Antibody substitutions against a Nonomuraea ATPase domain protein

The target is a histidine kinase/HSP90-like ATPase domain-containing protein from Nonomuraea, possibly a single domain of it. Its site consists mainly of strands, with adjoining loops and part of a helix, and mixes hydrophobic and charged side chains.

Target sequence: MSDQVLVELTFPGVAAWVPLARRWVADALVAAGHRDMDGARLVTSELVGNAVLHTASGRPGGLVMVRVSQVAEAVARIEVIDQGAKTSPHPRRSDDDECGGRGLWAVQQSSISWGTRNAPLRWNLVWAEVSTLELLSAGASP

Starting antibody Fv: VH: QVQLQESGPGLVKPSQTLSLTCSFSGFPSIFGGLSGGWIRQPSGKGLEWLAHILMDDKKYYNPSLKSRLTISKDTSKNQVSLKITSVTAADTAVYFCARVRVEGGAFVSWGQGTLVTVSS VL: DIQMTQSTSSLSASVGDRVTITCRASQSISDDLNWYQQKPGKAVKLLIYWASTLHSGVPSRFSGSGSGTDYTLTISSLQQEDFATYFCQQYYSSSTTFGQGTKLEIK

Antibody residues are marked HC (heavy chain) or LC (light chain) and numbered sequentially along each chain; unmarked residues belong to the target. All structures, and all judgments of whether a substitution strengthens, weakens or maintains binding, are computed rather than measured. Each mutant is made from and compared with the parent, the best design so far.

1. What does HC Phe31Gly do in CDR-H1? Prediction: The substitution is computed to be favorable, and this mutant becomes the parent. Phenylalanine rests against Pro12 and Trp17, whereas glycine only grazes Thr10. Contacts with Ser2, Leu63 and Leu121 also go, but HC Pro28 now packs against Leu6 and Val7 and forms a backbone-to-backbone hydrogen bond with Glu8. Glycine's small size and flexibility may let the loop settle along this strand.

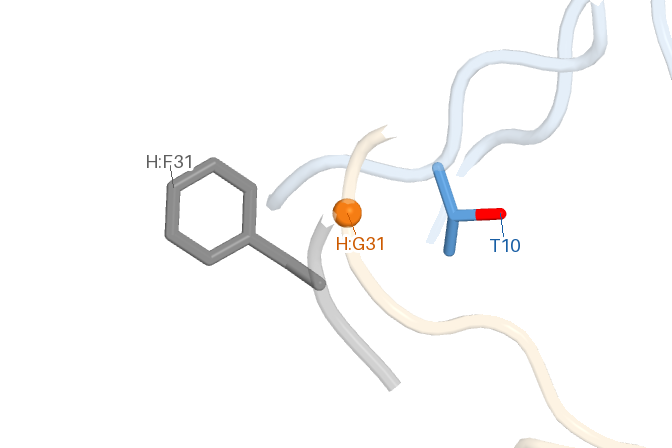
HC Phe31Gly near Thr10, with the old binder laid onto the new pose, the old side chain gray, the new residue orange and the target blue. Dashes in these pictures mark polar contacts in a single prediction; the discussion ignores those that don't recur across predictions.

2. How does HC Glu103Trp fare in CDR-H3? Prediction: It is computed to be strongly unfavorable, so the parent stays. Glutamate, although close to the like-charged Glu79, forms a salt bridge with Arg67 and lies against Ile81 and Trp123. The mutant cannot be placed reliably, but losing the charge pair and adding a bulky ring are plausible causes.

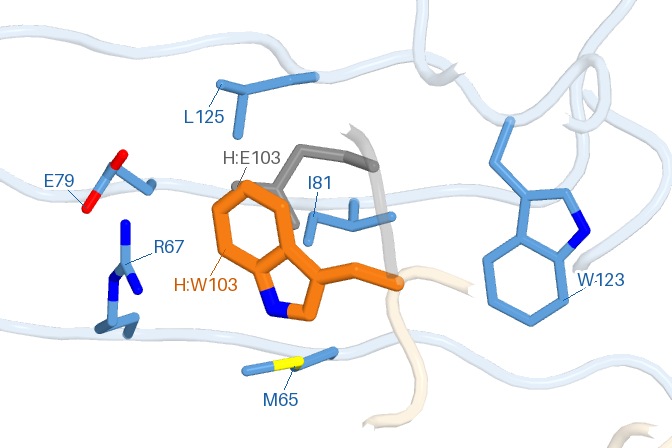
HC Glu103Trp with Arg67, Glu79, Ile81 and Trp123.

3. What follows from HC Arg101Ser in the same loop? Prediction: This mutant is computed to be highly unfavorable and is set aside. Arginine pairs with Glu79 while sitting near the positive Arg67. The mutant's binding geometry is uncertain, though a short, neutral serine presumably cannot replace that long-reaching interaction.

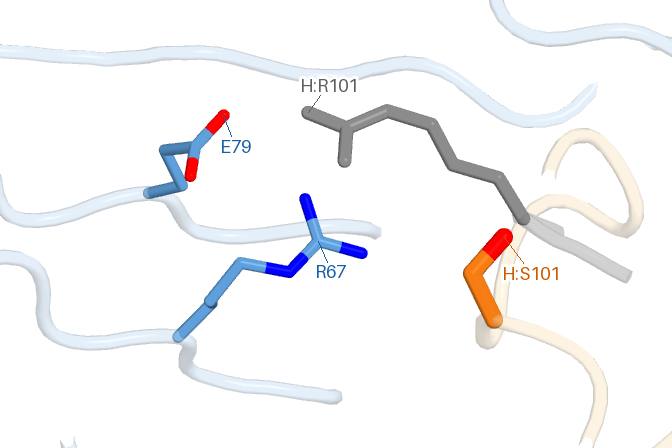
HC Arg101Ser with Arg67 and Glu79.

4. What is the effect of HC Gly33Gln in CDR-H1? Prediction: The effect is computed to be strongly unfavorable, and glycine stays. In the parent it just brushes Thr10 and Met65. No dependable pose emerges with glutamine; there may be too little room, or the loop may need glycine's backbone freedom.

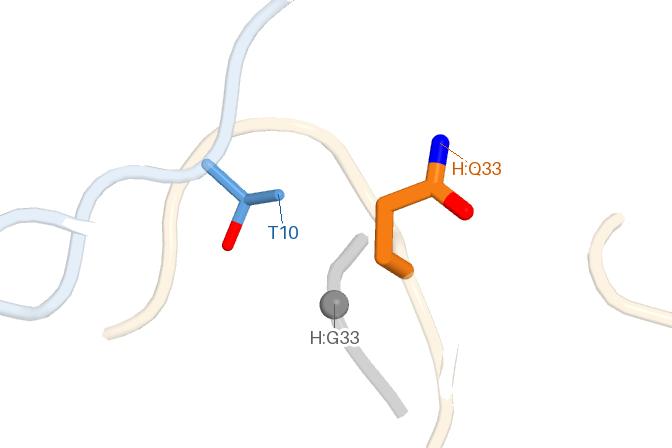
HC Gly33Gln beside Thr10.

5. How does LC Asp32Trp, in CDR-L1, compare with the parent? Prediction: Tryptophan is computed to be very unfavorable and is not kept. Aspartate forms salt bridges with Arg117 and Arg122. The mutant complex is too uncertain to interpret, but the penalty probably reflects removing the negative charge that complements these arginines.

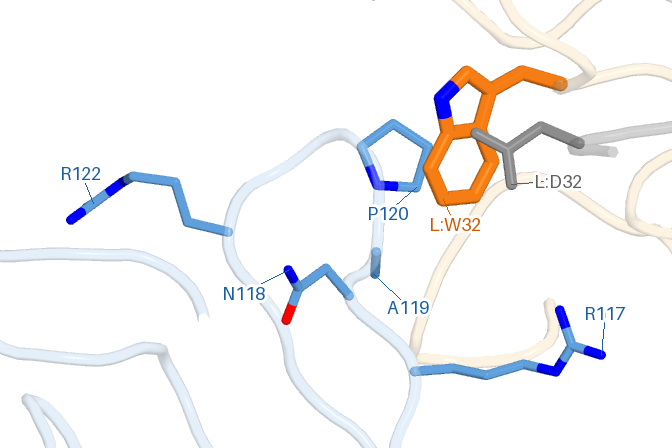
LC Asp32Trp with Arg117, Pro120 and Arg122.

6. What happens with LC Trp50Leu in CDR-L2? Prediction: The parent stands, as the substitution is computed to be strongly unfavorable. Tryptophan covers Arg117 and Leu125, while leucine reaches only Arg117. Also lost are the HC Arg101 salt bridge to Glu79, HC Glu103 packing against Trp123, and the LC Tyr91 backbone hydrogen bond to Arg122. An aliphatic group may be a poorer partner for arginine's charge than an aromatic face.

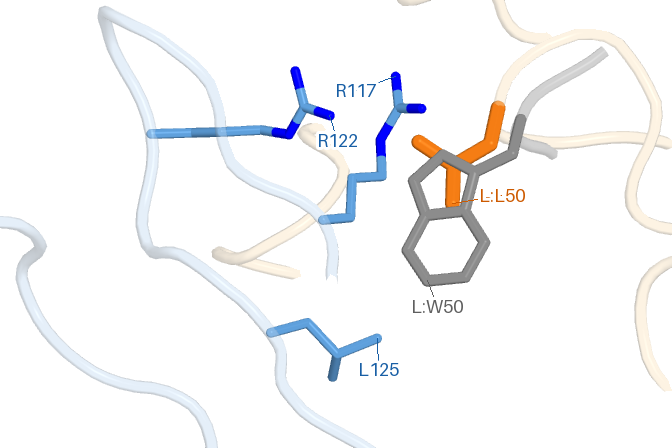
LC Trp50Leu with Arg117, Arg122 and Leu125.

7. What does HC Arg101Tyr do in CDR-H3? Prediction: It is computed to be unfavorable, and arginine remains. Tyrosine leans against Arg67 and removes the like-charge pairing, but gives up the Glu79 salt bridge. CDR-H1 also loses packing against Leu6 and Val7. The ring may partly compensate for the missing bridge, which would explain a milder penalty than serine's.

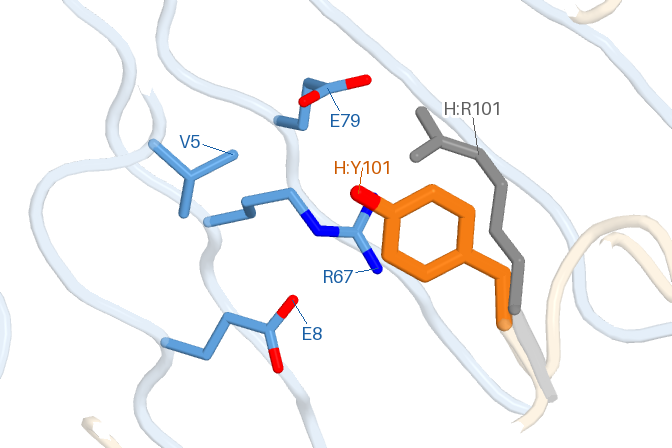
HC Arg101Tyr with Val5, Glu8, Arg67 and Glu79.

8. How does HC Val102Tyr, next along the loop, fare? Prediction: This mutant is computed to be highly unfavorable and is dropped. Valine nestles against the hydrophobic Met65 and Trp123. With tyrosine the model finds no trustworthy arrangement, perhaps because the larger side chain does not fit.

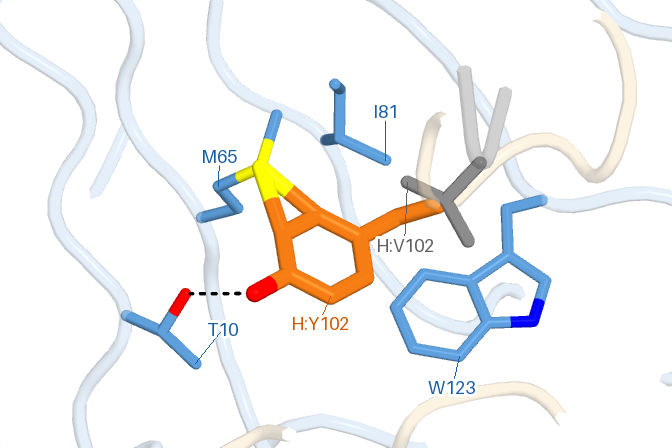
HC Val102Tyr with Thr10, Met65, Ile81 and Trp123.

9. What follows from HC Pro28Asn in CDR-H1? Prediction: The substitution is computed to be roughly neutral, and the parent keeps proline. Both residues contact Val7 and make the backbone hydrogen bond with Glu8. Asparagine trades packing against Leu6 for a hydrogen bond to its backbone. Elsewhere, LC Asp32 loses its bridge to Arg117 and LC Tyr91 its packing against Arg122. The backbone pairing seems to matter more here than the side chain.

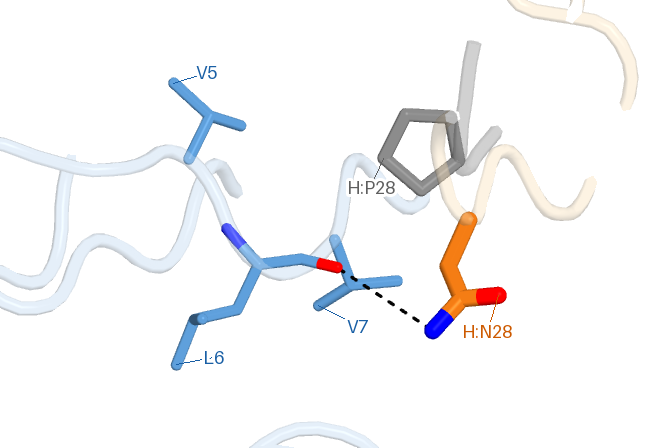
HC Pro28Asn with Val5, Leu6 and Val7.

10. What is the effect of HC Asp56Tyr in CDR-H2? Prediction: Tyrosine is computed to be strongly unfavorable, so aspartate stays. The parent's short side chain sits against Trp123. The mutant has no reliable placement, and crowding by the ring is one possible reason.

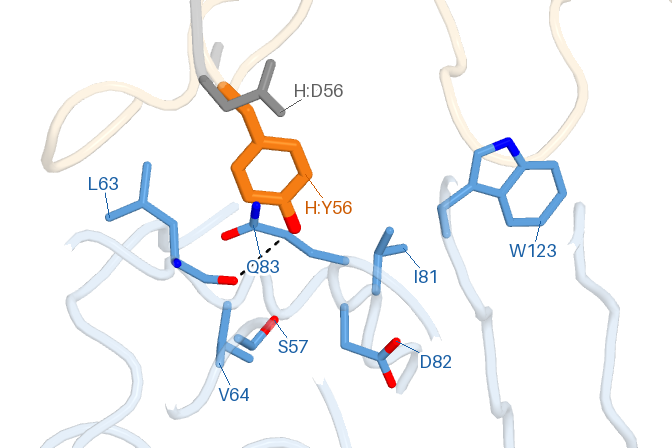
HC Asp56Tyr with Leu63, Gln83 and Trp123.

11. What happens with HC Gly31Ser in CDR-H1? Prediction: It is computed to be very unfavorable and is not carried forward. Glycine hardly contacts Thr10, yet serine leaves the pose in doubt. Since phenylalanine also ranks below glycine, the loop may need a shape that even a small side chain hinders.

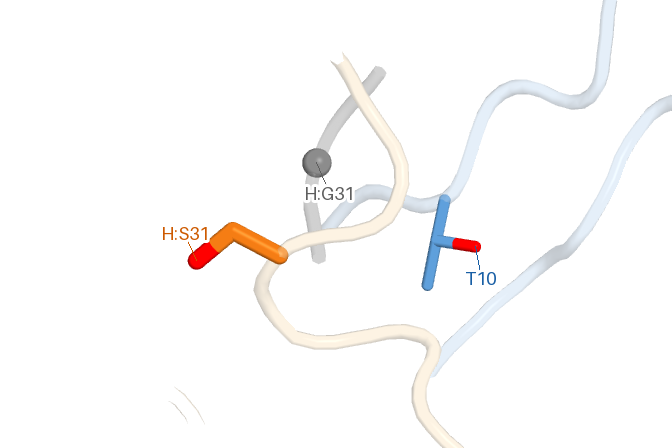
HC Gly31Ser near Thr10, with the mutant laid onto the parent's pose.

12. How does LC Tyr91Ser, in CDR-L3, compare with the parent? Prediction: Serine is computed to be favorable, making this mutant the parent. Tyrosine packs against Arg122 and hydrogen-bonds to it through the backbone, whereas serine makes only glancing contact. Nothing is gained elsewhere, so the contacts do not explain the improvement.

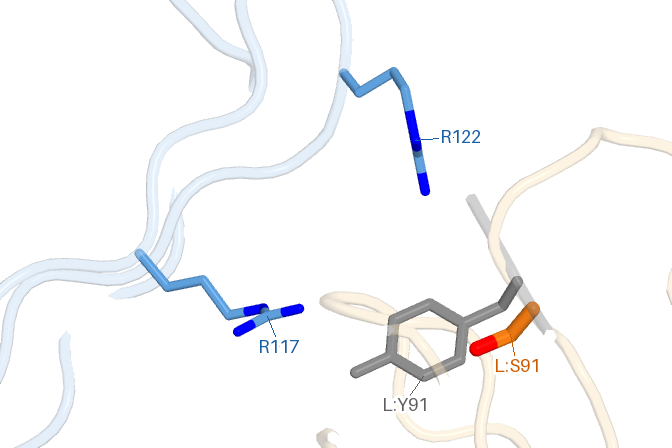
LC Tyr91Ser with Arg117 and Arg122.

13. What does HC Ile30Ser do in CDR-H1? Prediction: The substitution is computed to be strongly unfavorable, and isoleucine is retained. Isoleucine fits against Leu9 and the helix residue Trp24, while serine merely skims Leu9. HC Ser29 picks up contact with Trp24, and LC Asp32 loses its bridge to Arg117. This patch appears to need a substantial hydrophobic side chain.

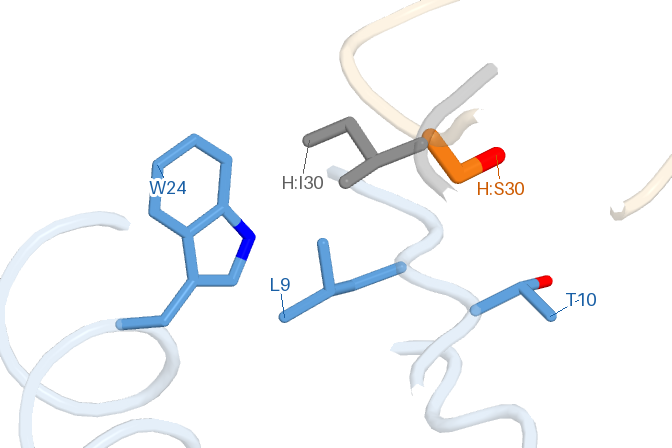
HC Ile30Ser with Leu9, Thr10 and Trp24.

14. How does LC Trp50Glu fare in CDR-L2? Prediction: Binding is computed to be about unchanged, and tryptophan stays. Glutamate keeps the packing against Arg117 and adds a salt bridge to it, but loses Leu125; LC Ser56 also stops packing against Asp3. Leucine loses Leu125 too and fares much worse, suggesting that the charge pair compensates for the missing ring.

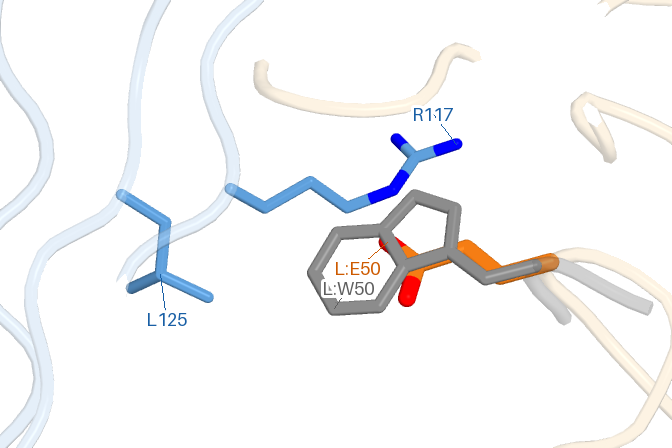
LC Trp50Glu with Arg117 and Leu125.

15. What follows from HC Gly104Ser in CDR-H3? Prediction: This substitution is computed to be favorable and is kept. Glycine has no consistent target contact, while serine lightly touches Arg122, and HC Asp56 gains a hydrogen bond to Gln83. The benefit may be indirect, through a small change in loop shape or docking.

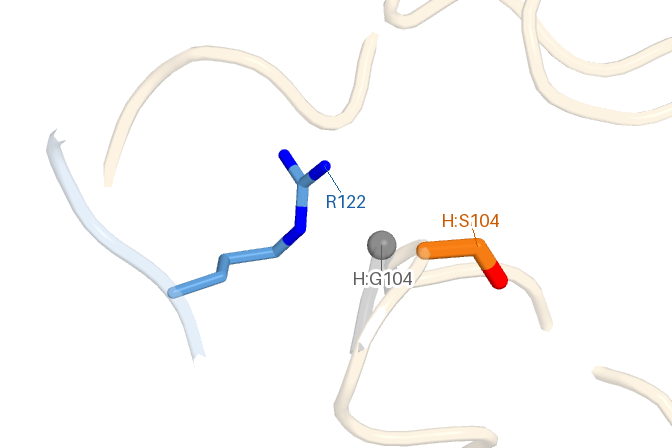
HC Gly104Ser beside Arg122.

The best design combines HC Phe31Gly, HC Gly104Ser and LC Tyr91Ser. It is computed to be far more favorable than the start, and its interface is predicted with confidence.

Final antibody Fv: VH: QVQLQESGPGLVKPSQTLSLTCSFSGFPSIGGGLSGGWIRQPSGKGLEWLAHILMDDKKYYNPSLKSRLTISKDTSKNQVSLKITSVTAADTAVYFCARVRVESGAFVSWGQGTLVTVSS VL: DIQMTQSTSSLSASVGDRVTITCRASQSISDDLNWYQQKPGKAVKLLIYWASTLHSGVPSRFSGSGSGTDYTLTISSLQQEDFATYFCQQSYSSSTTFGQGTKLEIK

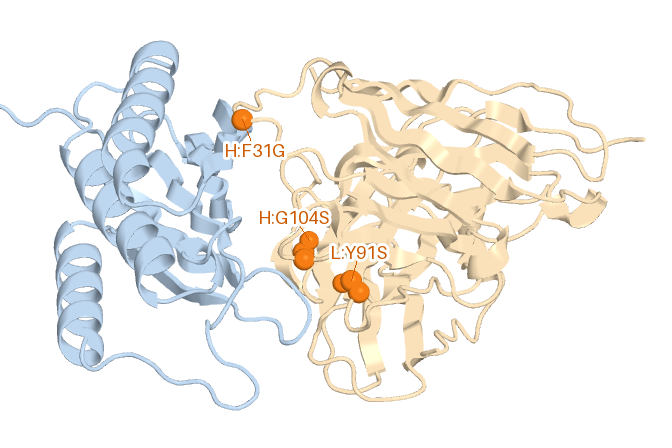
The final complex, with the target pale blue, the antibody pale orange and side chains that differ from the start as orange spheres.

The predictions favor a binder whose CDR-H1 backbone pairs with Glu8 and Thr10, with glycines at HC 31 and 33 and a hydrophobic HC Ile30 against Val7, Leu9 and Trp24. HC Met55 and the compact HC Asp56 and HC Val102 gather around Trp123. Complementary charges complete the modelled interface: HC Arg99 with Glu8, HC Arg101 with Glu79, HC Glu103 with Arg67, and LC Asp32 with Arg117 and Arg122. Serine is preferred to the starting residues at HC 104 and LC 91, while HC 28 accepts proline or asparagine and LC 50 accepts tryptophan or glutamate. The predictions disfavor removing the tested salt bridges, putting tyrosine at HC 56 or 102, replacing the glycines at HC 31 or 33, shrinking HC 30 to serine, or placing leucine at LC 50.